# Reading a minibinder interface, edit by edit

The target is a phage tail assembly chaperone-like domain-containing protein from Alteromonadales.

Target sequence: MESQVSDFENQMPAEQLLAESKWATVKAIRDAHLKATDWVVVKHQEVGEALPEEFVAYRQALRDIPQTFDNPDEVVWPQKPAI

Starting binder: QSEKEIEKLINSFEKAQIKINTSFLKKNRKLLSEKSKKILDEIPNMKNLRIALEKLHDLVIEVIQKAKEEAAAQ

Predicted structure:
């Protein structure tokens, strides 16, 4: 693409880029919280036990964030269960 | 220990997002005010990554608004 203005116009619309950047940040934080609790899931699977209800709810709330909130600025993070 | 691990993971992702937003802003630097250009240049010196990313998002909003104004003015 030929000019700075042309490059801007040929890029993803700036509003979409901003929203995707904010959502990428939210999703990265969500994924980090999911990864930090993966060991609890593995631990219970090894002994054939169900994951404790508070961890099920926490991880589901994390996975549901993109569907629960329309605006990434309005995301409210679920409280991590005590270990 | 678990909270320290979460914080380290979040910081790693924040650094990645800072790089992405900074790259976009550098490509569109001409649309920023002189005050905002100084803010952009100070981002690498900021210790609080979450605040740095918030400032970068504000600068992206400025770029969007300026691009709209220039398109309307033709």
């Amino acid at each position: 693409m030929e000019s700075q203005v042309s490059d801007f116009e040929n890029q993803m619309p700036a509003e979409q880029l901003l929203a995707e950047s904010k959502w990428a940040t939210v999703k990265a934080i969500r994924d980090a919280h999911l990864k930090a609790t993966d060991w609890v899931v593995v631990k219970h699977q090894e002994v054939g036990e169900a994951l404790p209800e508070e961890f099920v709810a926490y991880r589901q709330a994390l996975r549901d964030i993109p569907q629960t909130f329309d605006n990434p600025d309005e995301v409210v993070w679920p409280q991590k269960p005590a270990i | 220990q678990s909270e320290k691990e979460i914080e380290k993971l979040i910081n790693s992702f924040e650094k990645a997002q800072i790089k992405i937003n900074t790259s976009f802003l550098k490509k569109n630097r001409k649309l920023l005010s002189e005050k905002s250009k100084k803010i952009l240049d100070e981002i690498p010196n900021m210790k609080n990554l979450r605040i740095a990313l918030e400032k970068l998002h504000d600068l992206v909003i400025e770029v969007i608004q300026k691009a709209k104004e220039e398109a309307a003015a033709q």

Every structure and every change in binding here is computed, not measured.

## Round 1

The binder's Leu9, in helix 1, rests against the target's Ala32. With isoleucine in place of Leu9, does predicted binding go down?

No, it stays level, and the starting design remains the parent, our best so far. Isoleucine also meets Ala32, suggesting that either hydrophobic shape serves.

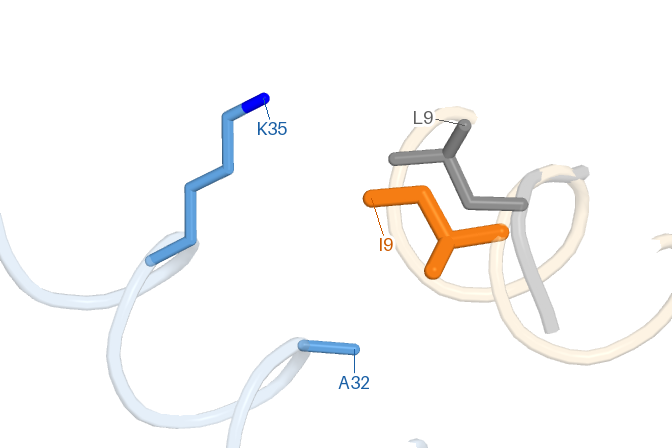
Isoleucine in place of Leu9, old binder overlaid on the new pose, with the old side chain gray, the new orange, and target Ala32 and Lys35 blue. These views use one predicted model apiece and draw its polar contacts as dashes; the description keeps to bonds found in a majority of the models.

## Round 2

In binder helix 3, His57 touches target Leu18 and Lys22, while Ile64 touches target Ala14 and Glu15. Does serine in place of His57, with phenylalanine in place of Ile64, affect binding?

It seems to: predicted binding weakens, and the parent stays. No reliable pose emerges. Serine may cover too little or phenylalanine may crowd its neighbors, but we cannot separate the two.

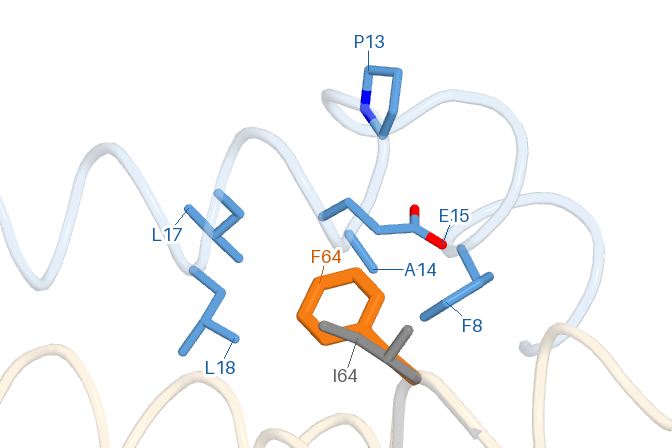
Phenylalanine in place of Ile64, overlaid on the parent's pose near target Ala14, Glu15 and Leu18.

## Round 3

The binder's Glu14, in helix 1, has no lasting contact with the target. Does tyrosine in place of Glu14 damage binding?

It doesn't; predicted binding improves, and this becomes the parent. Tyrosine lies against target Thr25, so its ring may bury surface that glutamate leaves exposed.

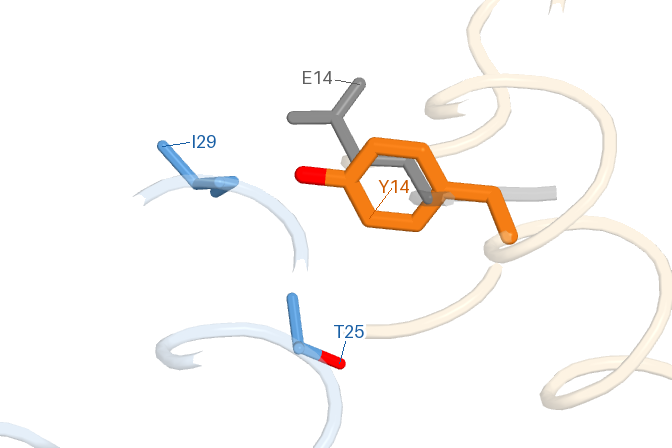
Tyrosine in place of Glu14, near target Thr25 and Ile29.

## Round 4

Leu53, in binder helix 3, only grazes target Ser21 and Thr25. Does lysine in place of Leu53 leave binding better or worse?

Far worse, by prediction, so leucine stays. There is no dependable pose to inspect, but burying a charge here could disturb the interface or the binder's own fold.

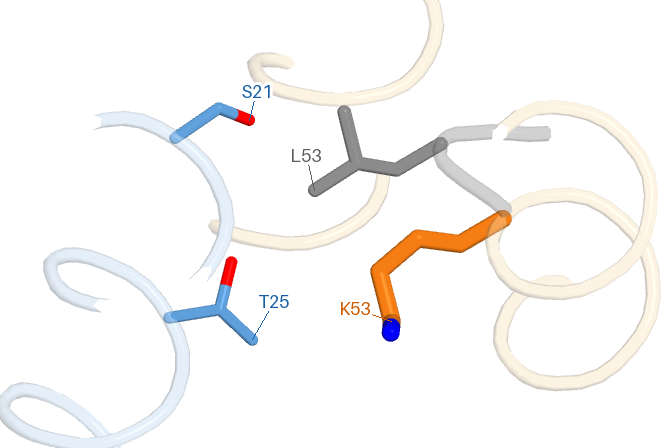
Lysine in place of Leu53, near target Ser21 and Thr25.

## Round 5

Early in binder helix 1, Ile6 sits against target Ala32, Lys35 and Ala36. Would you call glutamate in place of Ile6 a gain or a loss?

Seemingly a loss in computed binding, and we keep the parent. Glutamate touches target His33 and Ala36, hydrogen-bonds to that histidine and forms a salt bridge with target Lys80. Perhaps these bonds cannot repay the cost of stripping water from a charge.

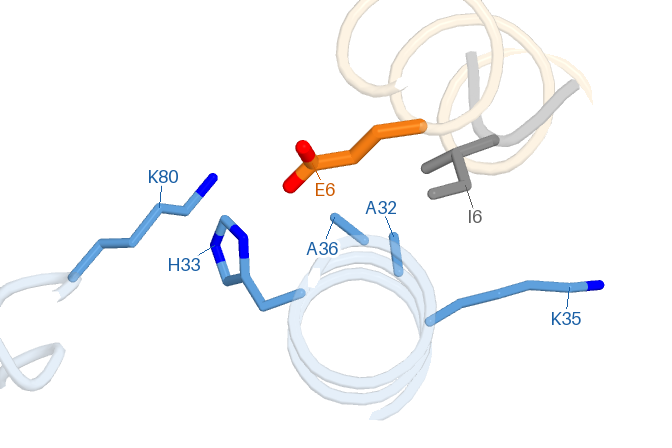
Glutamate in place of Ile6, near target His33, Ala36 and Lys80.

## Round 6

Gln17, midway along binder helix 1, touches and hydrogen-bonds to target Ser21. With threonine in place of Gln17, does binding fall?

No, the prediction is about level, and the parent stands. The shorter threonine hardly reaches Ser21, which suggests this hydrogen bond is dispensable.

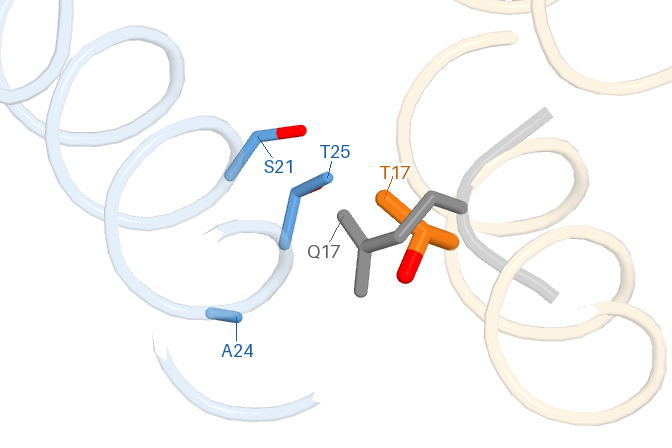
Threonine in place of Gln17, near target Ser21, Ala24 and Thr25.

## Round 7

Late in binder helix 1, Phe24 covers target Ala14 and Leu17. Does tyrosine in place of Phe24 make a difference?

Apparently so: modelled binding weakens, and phenylalanine stays. Tyrosine meets the same two residues, so those contacts don't explain the loss. Its hydroxyl may be poorly suited to this nonpolar patch.

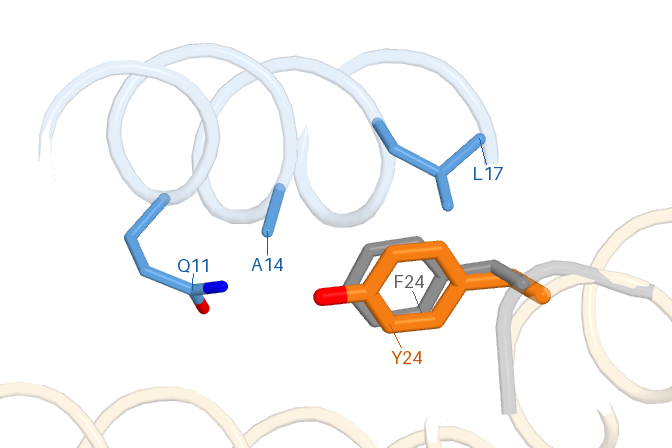
Tyrosine in place of Phe24, near target Gln11, Ala14 and Leu17.

## Round 8

The binder's His57 contacts target Leu18, Ser21 and Lys22, hydrogen-bonding to the serine. Does tryptophan in place of His57 harm binding?

It doesn't; predicted binding improves, and we carry the edit forward. Tryptophan keeps those contacts and adds target Thr25. Its larger ring probably covers more of the target helix while still offering a hydrogen bond donor.

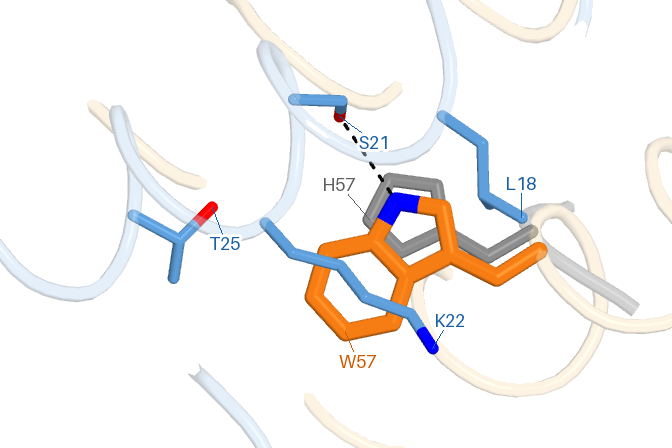
Tryptophan in place of His57, near target Leu18, Ser21, Lys22 and Thr25.

## Round 9

In this parent, binder Ile6 touches target His33, and binder Leu9 touches target Ala32. With alanine in place of Ile6 and tyrosine in place of Leu9, is binding better or worse?

Better, as computed, and both edits enter the parent. Ala6 nestles against target Ala32 and Ala36. Tyr9 spans target Ala28, Asp31, Ala32 and Lys35, hydrogen-bonding to the aspartate, and binder Ser2 now reaches target Ala36 and Trp39. A small residue may let the helix settle while the ring broadens its grip, though this round cannot divide the credit.

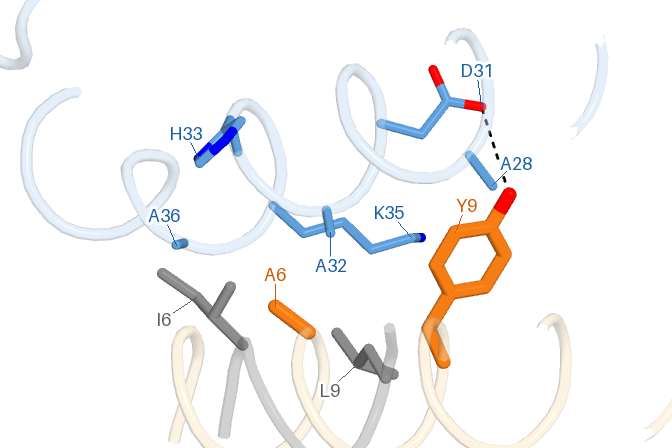
Alanine in place of Ile6 and tyrosine in place of Leu9, near target Asp31, Ala32, Lys35 and Ala36.

## Round 10

Binder Ala6 faces target Ala32 and Ala36, and binder Gln17 bonds to target Ser21. Is tyrosine in place of Ala6, with glutamate in place of Gln17, a gain or a loss?

Seemingly a large loss in predicted binding, so neither is kept. The pose is uncertain. Bulk at position 6, charge at position 17, or both could be responsible.

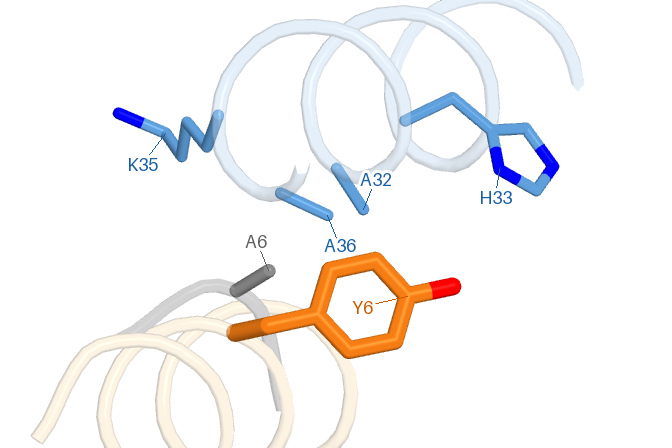
Tyrosine in place of Ala6, overlaid on the parent's pose near target Ala32, His33 and Ala36.

## Round 11

Ile10, in binder helix 1, presses on target Ala28 and Ile29. With glutamate in place of Ile10, does binding drop?

Yes, the prediction drops steeply, and isoleucine stays. The variant cannot be placed with confidence, plausibly because these nonpolar side chains offer a carboxylate no partner.

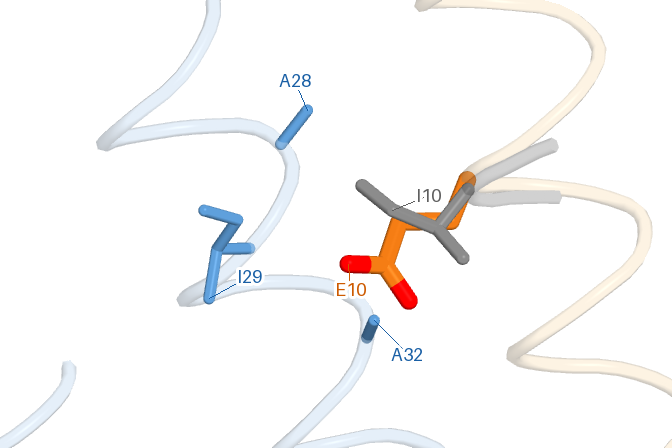
Glutamate in place of Ile10, near target Ala28, Ile29 and Ala32.

## Round 12

The binder's Trp57 stretches across target Leu18, Ser21, Lys22 and Thr25. Does glutamate in place of Trp57 affect binding?

It seems to: modelled binding weakens greatly, so we retain tryptophan. Glutamate keeps only the Leu18 contact and a hydrogen bond to Ser21. Broad coverage therefore appears to matter more than that bond alone.

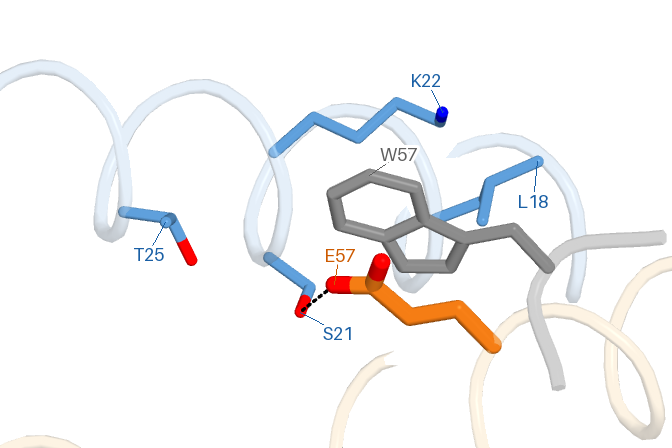
Glutamate in place of Trp57, near target Leu18, Ser21, Lys22 and Thr25.

## Round 13

The binder's Tyr9 lies along target Ala28, Asp31, Ala32 and Lys35. Does isoleucine in place of Tyr9 damage binding?

It does; predicted binding suffers, and tyrosine stays. Isoleucine touches only Lys35, without the hydrogen bond to Asp31. Since isoleucine matches leucine in round 1, tyrosine probably supplies at least part of the gain in round 9.

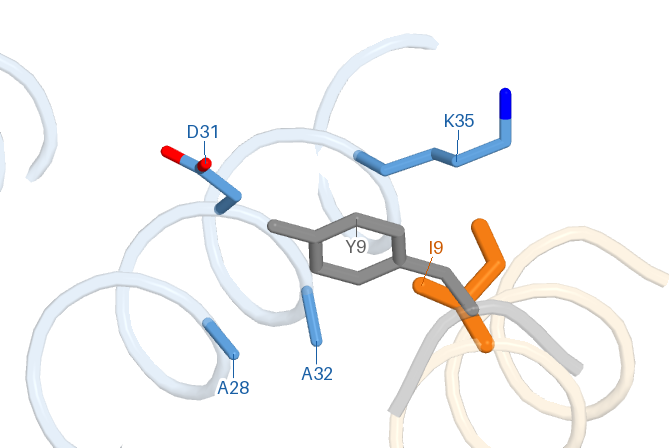
Isoleucine in place of Tyr9, near target Ala28, Asp31, Ala32 and Lys35.

## Round 14

Ala67, late in binder helix 3, makes no consistent target contact in this parent. Does glutamate in place of Ala67 leave binding better or worse?

Better, by prediction, giving us a new parent. Glutamate merely brushes target Ala14, while binder Ile64 gains contact with target Leu18. The helix may shift a little, but the contacts offer no clear explanation.

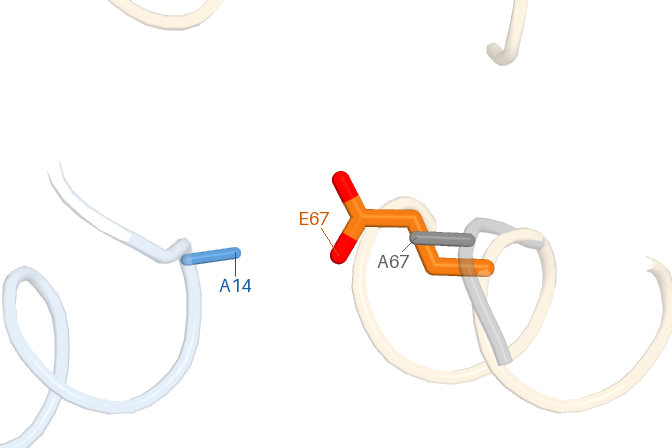
Glutamate in place of Ala67, near target Ala14.

## Round 15

Glu3, at the start of binder helix 1, forms a salt bridge with Lys80 in a target loop. Is lysine in place of Glu3 a gain or a loss?

Seemingly a loss in computed binding, so glutamate stays. Lysine finds no steady partner, and reversing the charge likely turns attraction into repulsion.

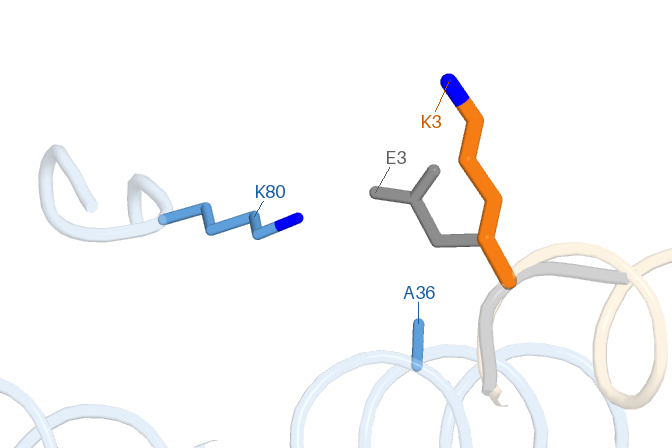
Lysine in place of Glu3, near target Ala36 and Lys80.

## Round 16

Phe13, in binder helix 1, covers target Ala24, Thr25 and Ala28. With valine in place of Phe13, does binding go down?

No, it is predicted to stay about level, and the parent is unchanged. Valine loses Thr25 but still meets both alanines, which may be enough here.

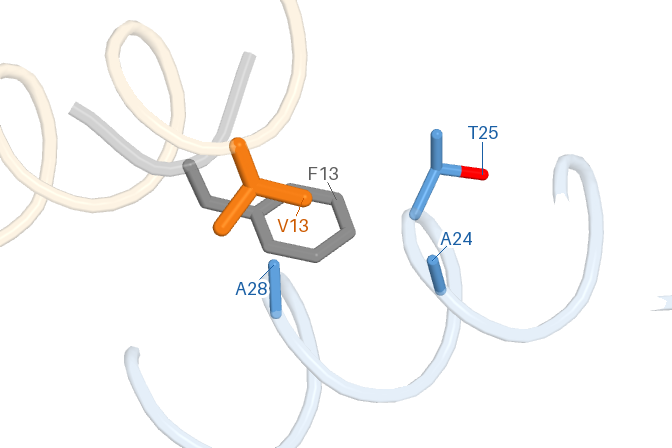
Valine in place of Phe13, near target Ala24, Thr25 and Ala28.

## Round 17

Binder Ala6 touches target Ala32, Lys35 and Ala36, and binder Gln17 bonds to target Ser21. Does leucine in place of Ala6, with asparagine in place of Gln17, affect binding?

It seems to: predicted binding weakens sharply, and neither is kept. Leu6 still meets Ala32 and Ala36, and Asn17 hydrogen-bonds to target Ser21 and Thr25. However, binder Ser2 loses target Ala36 and Trp39, and binder Tyr9 no longer rests against target Asp31. Leucine may wedge the helices apart, but neither edit is tested alone.

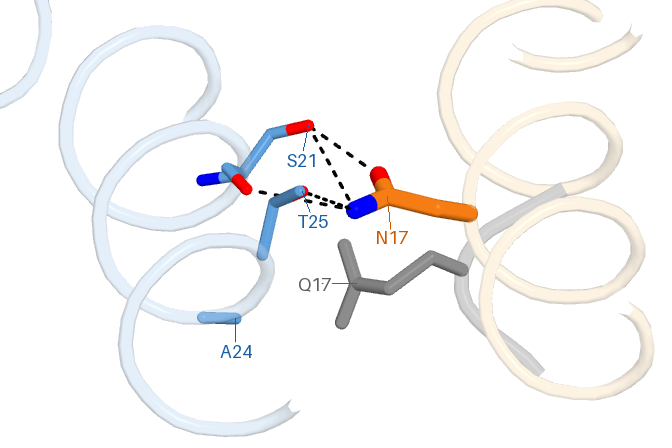
Asparagine in place of Gln17, near target Ser21, Ala24 and Thr25.

## What does this target want?

The best design is the parent from round 14, carrying Ala6, Tyr9, Tyr14, Trp57 and Glu67. Its predicted binding is far better than the starting design's, and its interface is modelled with confidence.

Final binder: QSEKEAEKYINSFYKAQIKINTSFLKKNRKLLSEKSKKILDEIPNMKNLRIALEKLWDLVIEVIQKEKEEAAAQ

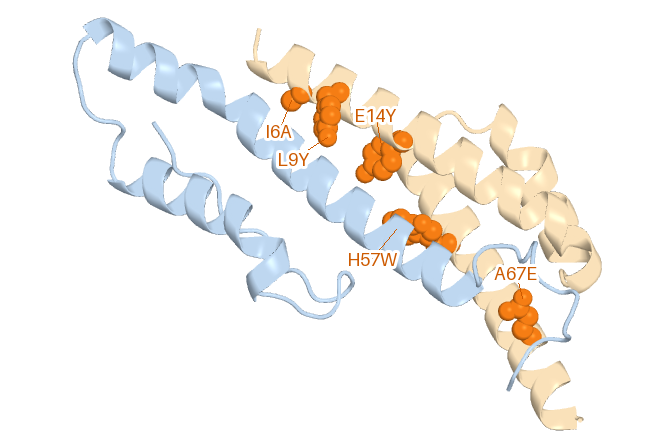
The final complex, with the target pale blue, the binder pale orange and side chains that differ from the start as orange spheres.

The predictions favor broad, largely nonpolar coverage of the target's helical surface from Ala14 to Ala36. On the binder, they prefer aromatic rings that also hydrogen-bond: Trp57 to target Ser21, and Tyr9 to target Asp31. They also favor the binder's hydrophobic Ile10, Phe24 and Leu53, and its acidic Glu3 opposite target Lys80. Binder Val60, Ile61 and Ile64 complete the packing around target Leu18.

Binder Tyr14 and Glu67 help the predictions, though neither makes a firm contact in the final model. Alanine looks suitable at position 6, on evidence from paired edits only, while position 13 tolerates valine and position 17 threonine.

The predictions argue against glutamate at binder positions 6, 10 and 57, lysine at 3 and 53, tyrosine at 24, and possibly bulk at 6. Extra hydrogen bonds alone do not ensure better computed binding.